Researcher: The target is the ABC-type transport auxiliary lipoprotein component domain-containing protein from Roseateles, and the binder is a 70-residue minibinder.

Target sequence: MKPSPHHFTASAAALVGALLLSACASDVPPPRSVALQSLQAMPPATQVANSSASKASVVVDRVILPDLIRRNHLLERIAAGEVHYRDVARWAEPLSEAVPRVLADDLSALLGRSVTLSKLRPQPSTSDPAWLLWLDVRSLEADGQGRVTLEAHWSWLREGKPEVRWQQGRFEASASSRDPERIAYAHSQVLQQLAQAMAAELARQP
Starting binder: DDDENYSGMSKKEQRKYKRMRYRLRALLHEVMLEELGGQFSEEEKKKPEKSIEYYKKKEAEEAAKAAAEA

Backbone model:
């Protein structure tokens, strides 16, 4: 008996179905958007009350980032002269916006008082001089092994006083994998370490 | 930078605050070169050198405006 035409038609439908299933079964992962976050715990309410409004205002005045990290995609350092931007892993917002905000949040928690961004400071005043933070990020980079390194120079400036001193530091954290969320968390960890060093330096100011 | 909110200050107070700010920023970069300059290549020194000239110029402009308004 010869096979019916319906068997041939069913074979053609199976081939079309297989092609459609292959198109729907893409191996390309969806893009990942990751964020910096503040890792500092807020102080207890009683400590905040005891640290009271008599302390000078604290302002994040300037944060300068290297051009290499002003792009949205996560950066990996391959070699001293070579970087790679990850195709499907990106920052949910530019680091030029996130770094100052997260740093202000970290410092606020560490100092037990409000820390504001300079562009949001409502009343600069010669009768209420502030501490101003200048941060120059020399590098903030992941390598291909999940190590994140931050190299920074910073200075606390007291409004009305012509006294300037630069500090510097190098901070590291390791992610357990190259997963974008773990890499972002390691970035948040080195920012936390920087904020801890900055807060300690401010505490030593007269 | 120049468009920061100064609505709580008189014009005289604004001139004084801006002059202090620009002077401090110029000093900041001068001290950067003194304290950290050994770590910079000659190319990397260009940015703070430009900043010193810029902020000194901005301070002088505010002083001239203050003198004109006196």
């Amino acid at each position: 008996m010869k096979p019916s035409p319906h068997h041939f038609t069913a074979s053609a439908a199976a081939l079309v179905g297989a092609l459609l299933l292959s198109a729907c079964a893409s191996d390309v992962p969806p893009p990942r958007s990751v964020a910096l976050q503040s890792l500092q715990a807020m102080p207890p309410a009683t400590q905040v009350a005891n640290s009271s409004a008599s302390k000078a205002s604290v302002v994040v005045d300037r944060v300068i980032l290297p051009d290499l990290i002003r792009r949205n995609h996560l950066l990996e350092r391959i070699a001293a002269g070579e970087v790679h931007y990850r195709d499907v892993a990106r920052w949910a917002e530019p680091l030029s916006e996130a770094v100052p905000r997260v740093l202000a949040d970290d410092l606020s928690a560490l100092l037990g008082r409000s820390v504001t961004l300079s562009k949001l400071r409502p009343q600069p005043s010669t009768s209420d001089p502030a501490w101003l933070l200048w941060l120059d990020v020399r590098s903030l980079e992941a390598d291909g092994q999940g190590r994140v390194t931050l190299e920074a120079h910073w200075s606390w400036l007291r409004e009305g006083k012509p006294e300037v001193r630069w500090q510097q530091g190098r901070f590291e954290a390791s992610a357990s994998s190259r997963d974008p969320e773990r890499i972002a968390y390691a970035h948040s960890q080195v920012l936390q370490q920087l904020a801890q060093a900055m807060a300690a330096e401010l505490a030593r100011q007269p | 930078d120049d468009d920061e909110n100064y609505s709580g200050m008189s014009k005289k107070e604004q001139r004084k605050y801006k002059r202090m700010r620009y002077r401090l920023r110029a000093l900041l970069h001068e001290v950067m070169l003194e304290e950290l300059g050994g770590q910079f290549s000659e190319e990397e020194k260009k940015k703070p050198e430009k900043s010193i000239e810029y902020y000194k110029k901005k301070e002088a402009e505010e002083a001239a405006k203050a003198a004109a308004e006196a």

The structures and binding outcomes we discuss are all computed, so experiments might tell a different story. Should I expect E35Q to boost binding?

Modeller: Yes, a boost is predicted, so this mutation is carried forward. Binder residue 35 sits near the end of helix 1. As glutamate, it lies against the target's R165 and its side chain hydrogen-bonds to the backbone of W166. Glutamine keeps both contacts and also rests against the W166 side chain, although L28 nearby loses its contact with V164. Perhaps a neutral side chain that can still hydrogen-bond suits the space beside a tryptophan better than a charged one.

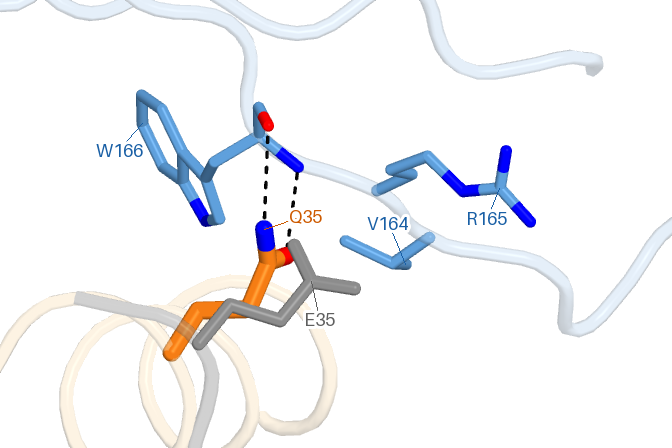
Close-up of E35Q, with the old side chain in gray, the new one in orange and target residues V164, R165 and W166 in blue. These views use one predicted model apiece and draw its polar contacts as dashes; the text follows the consensus of the predictions, so the two can differ.

Researcher: Had the designers chosen V31Y next, would the binder have held onto the target more firmly?

Modeller: No, far less firmly, according to the model; the best design so far stays as it is. V31 is in the middle of helix 1, where it makes nonpolar contact with the target's V164 and W166. With tyrosine there, the model no longer settles on a trustworthy way of docking, so no new contacts can be read. A likely reason is size: tyrosine is much bulkier than valine and may not fit against those two residues.

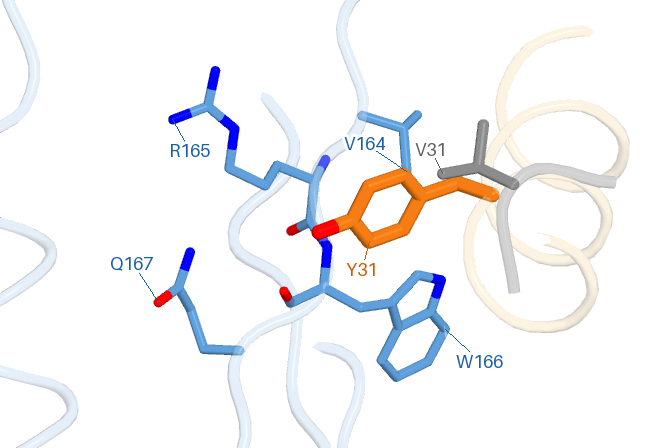
Close-up of V31Y, with the variant laid onto the earlier design's pose near target residues V164, R165, W166 and Q167.

Researcher: I need a binder at least as good as the best design so far. Does the Y55D variant clear that bar?

Modeller: No, it is predicted to fall far short, and Y55 is kept. This residue is on helix 2, where its ring lies against the target's W134. The aspartate variant has no reliable predicted pose. Aspartate is small, charged and has no ring, so it probably cannot replace that aromatic contact.

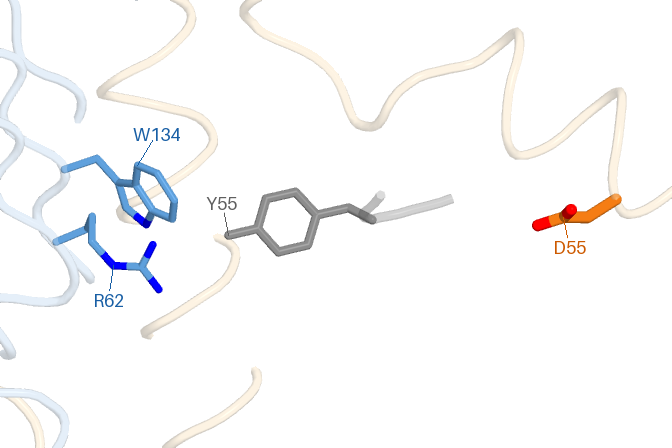
Close-up of Y55D, with the variant laid onto the earlier design's pose near target residues R62 and W134.

Researcher: Tell me whether F40Y affects how the binder binds the target.

Modeller: It seems to: binding is predicted to improve, and the mutation joins E35Q in the best design so far. Residue 40 is in the loop after helix 1. Phenylalanine touches the target's R138; tyrosine keeps that contact, adds one with H153 and hydrogen-bonds to H153 as well. The neighboring Q39 gives up its own hydrogen bond to H153. The added hydroxyl plausibly helps, since it brings polarity to a polar spot without giving up the ring.

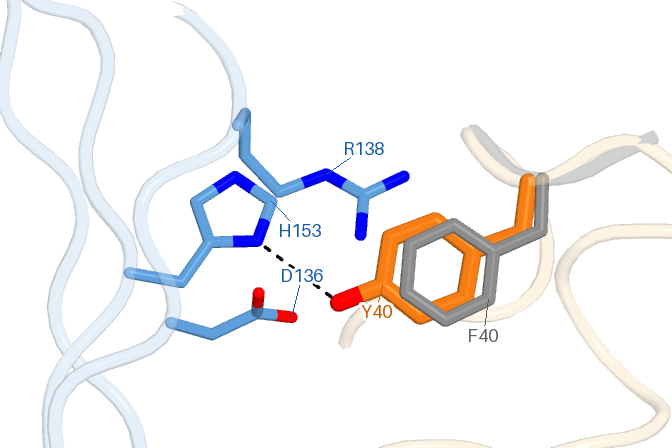
Close-up of F40Y, with target residues D136, R138 and H153.

Researcher: Should I expect L36D to boost binding?

Modeller: No, expect a steep decline, on the model's evidence, so L36 stays. It sits near the end of helix 1, in contact with the target's H153 and W166. Once it becomes aspartate, the model cannot place the binder with confidence. Swapping a greasy side chain for a charged one probably costs the nonpolar contact with the tryptophan.

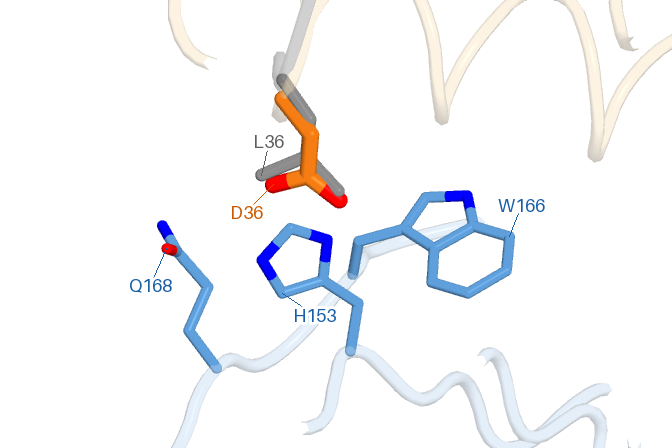
Close-up of L36D, with the variant laid onto the earlier design's pose near target residues H153, W166 and Q168.

Researcher: Had the designers chosen L28F, would the binder have held onto the target more firmly?

Modeller: No, far less firmly, by the model's reckoning, and L28 is retained. This helix 1 leucine touches W134, L157 and W166 of the target, and its backbone hydrogen-bonds to W166. Phenylalanine keeps all of that and adds contacts with S155 and V164. Elsewhere, binder residues M9, Y17 and M20 each lose a contact, while D2, Q35 and Y55 gain polar ones. The contact list doesn't account for so large a drop; the ring's extra bulk is one possible cause.

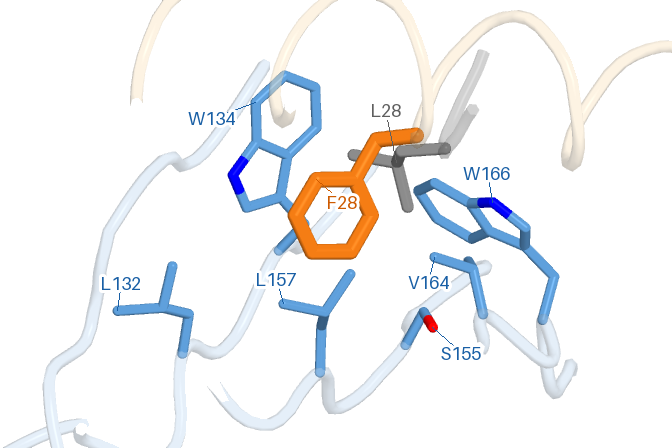
Close-up of L28F, with target residues L132, W134, S155, L157, V164 and W166.

Researcher: I need a binder at least as good as the best design so far. Does the E4L variant clear that bar?

Modeller: Yes, it is predicted to match it, though with no gain to justify a change, so E4 stays. E4 is in the loop before helix 1, close to the target's D61, which carries the same negative charge. Leucine removes that clash of charges and touches R121 instead, while M9 loses its contact with S125. The repulsion was probably weak to begin with, since relieving it changes so little.

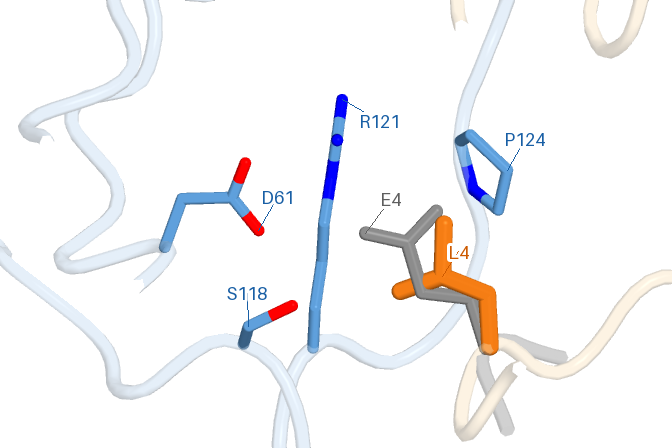
Close-up of E4L, with target residues D61, S118, R121 and P124.

Researcher: Tell me whether E44Y affects how the binder binds the target.

Modeller: It doesn't appear to, as far as the model can tell, and E44 is kept. Residue 44, on helix 2, forms a salt bridge with the target's R138. Tyrosine loses the salt bridge but lies against R138 and hydrogen-bonds to both R138 and D136. The new contacts seem to make up for the lost charge pairing.

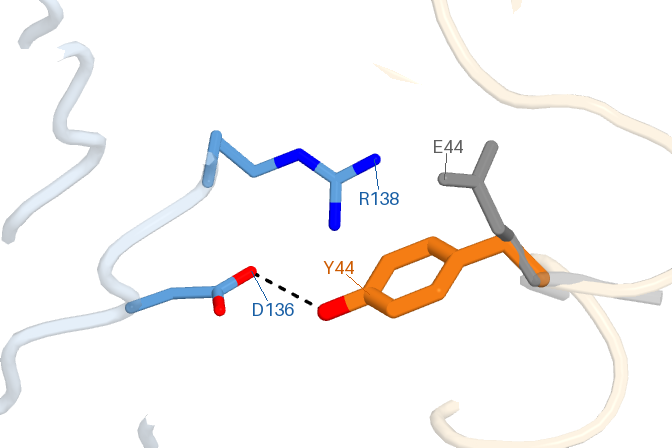
Close-up of E44Y, with target residues D136 and R138.

Researcher: Should I expect S7A to boost binding?

Modeller: No, the model expects no real change, and S7 remains. This loop residue has only a slight brush with the target's Q123, and alanine has the same. Y17 picks up a contact with T126, without visible benefit. Serine's hydroxyl makes no listed hydrogen bond here, so losing it probably costs little.

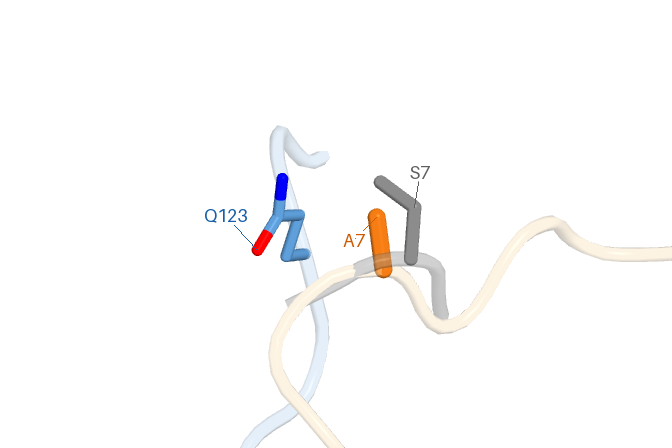
Close-up of S7A, with target residue Q123.

Researcher: Had the designers chosen L27I, would the binder have held onto the target more firmly?

Modeller: No, about as firmly as before, the model suggests, so L27 stays. This helix 1 residue touches the target's P162 and V164, and isoleucine touches the same pair. The two side chains are equally greasy and nearly the same size, which probably explains the tie.

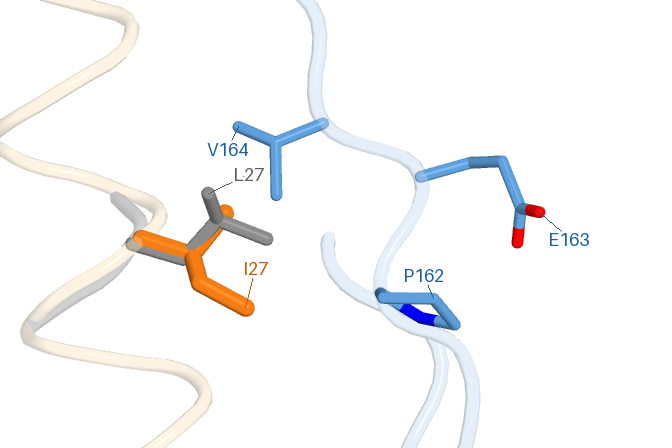
Close-up of L27I, with target residues P162, E163 and V164.

Researcher: I need a binder at least as good as the best design so far. Does the Y17N variant clear that bar?

Modeller: No, it is predicted to fall far short, and Y17 is kept. From helix 1, this tyrosine hydrogen-bonds to the target's R121 and E159 and lies against P124 and E159. With asparagine, the docking prediction loses its confidence. Asparagine is polar too, but it is smaller and has no ring, so it probably can't cover the same ground.

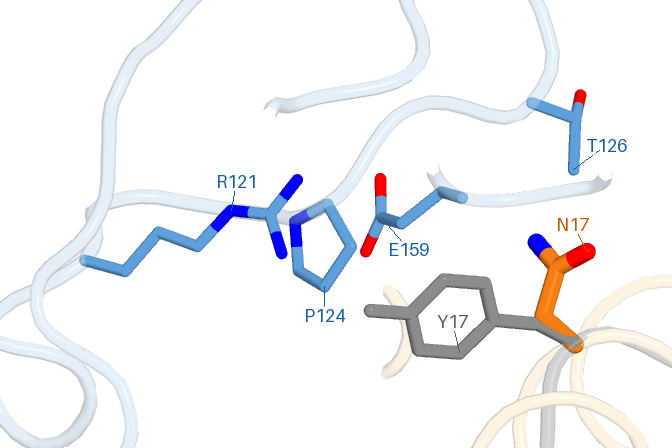
Close-up of Y17N, with the variant laid onto the earlier design's pose near target residues R121, P124, T126 and E159.

Researcher: Tell me whether L28Y affects how the binder binds the target.

Modeller: It seems to: binding is predicted to weaken greatly, so L28 stays. Tyrosine still touches W134 and W166, reaches R62 and I64, and hydrogen-bonds to the backbone of L135. In exchange, position 28 loses its contact with L157 and its backbone hydrogen bond to W166. Nearby, Y17 no longer lies against E159. As with phenylalanine, a ring larger than leucine may be a poor fit here.

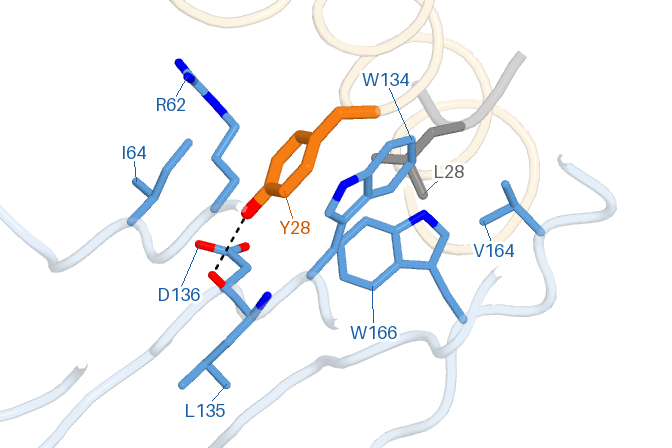
Close-up of L28Y, with target residues R62, I64, W134, L135, D136, V164 and W166.

Researcher: Should I expect G8H to boost binding?

Modeller: No, expect no change, going by the model, and G8 is kept. Glycine in this loop scarcely meets the target's Q123. Histidine lies against Q123 and P124 and hydrogen-bonds to the backbone of P124, while E4 shifts from sitting near D61 to a salt bridge with R121. Nothing in these contacts explains why such apparent gains bring no advantage.

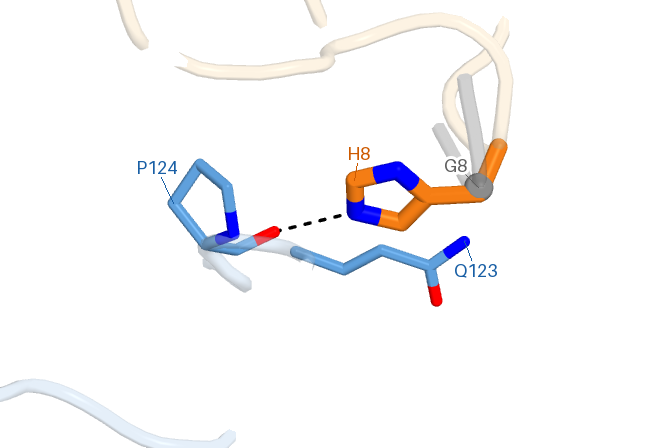
Close-up of G8H, with target residues Q123 and P124.

Researcher: Had the designers chosen D1P, would the binder have held onto the target more firmly?

Modeller: No, about as firmly as before, in the model's view, so D1 stays. At the start of the chain, D1 forms a salt bridge with the target's R62. Proline has no charge to do so and makes no lasting contact. Meanwhile, R21 on helix 1 gains a salt bridge with E159 and a contact with L132, which may offset the loss.

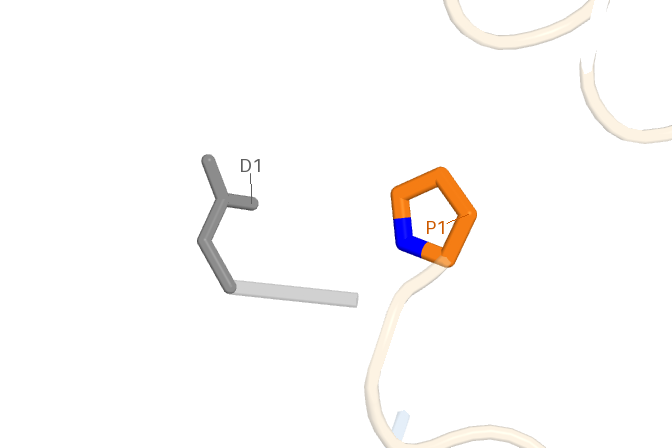
Close-up of D1P, with the old binder laid onto the new pose and no target residue near enough to be drawn.

Researcher: I need a binder at least as good as the best design so far. Does the E44A variant clear that bar?

Modeller: No, it is predicted to fall short, and E44 is kept. Alanine loses the salt bridge with the target's R138 and puts nothing steady in its place. Its side chain is small and nonpolar, so it probably leaves R138 without a partner, whereas tyrosine at this position still had polar contacts to offer.

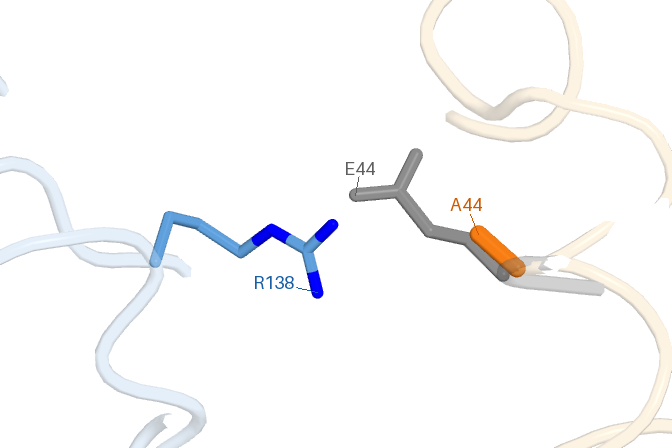
Close-up of E44A, with target residue R138.

Researcher: So which design comes out best overall?

Modeller: The starting binder with E35Q/F40Y, which is predicted to bind far better than the start.

Final binder: DDDENYSGMSKKEQRKYKRMRYRLRALLHEVMLEQLGGQYSEEEKKKPEKSIEYYKKKEAEEAAKAAAEA

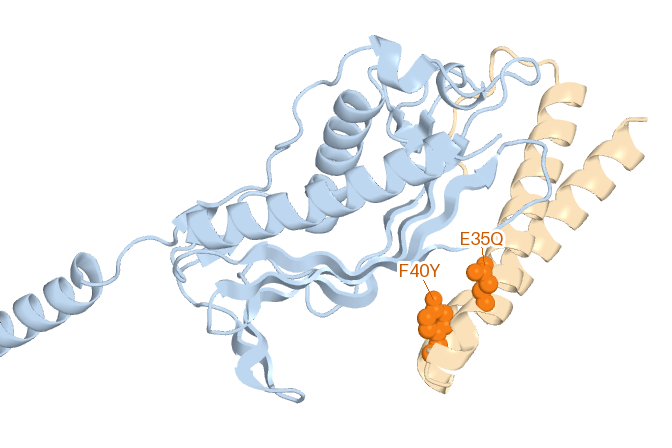
The whole final complex, with the target in pale blue, the binder in pale orange and the side chains that differ from the start as orange spheres.

Researcher: What does this target want from a binder?

Modeller: The predictions favor a greasy face on helix 1, set against the target's W134, L157, V164 and W166. Position 28 should stay leucine, as both larger rings fare badly there. Position 31 favors compact valine over tyrosine, position 36 needs a greasy side chain rather than a charge, and position 27 accepts leucine or isoleucine.

Tyrosine is favored at 17, where it combines a ring with hydrogen bonds, and at 55, against W134. The small polar or charged replacements tried there do badly. At 40, tyrosine beats phenylalanine, probably through its bond to H153. At 35, glutamine beats glutamate beside R165 and W166. Position 44 needs a side chain that can engage R138: glutamate and tyrosine both serve, but alanine doesn't.

The loop before helix 1 is more forgiving: the single changes tried at 1, 4, 7 and 8 make little predicted difference. Above all, avoid putting a charge or extra bulk into the helix 1 face, and don't judge a mutation by its number of contacts, since L28F gains several and still fares far worse.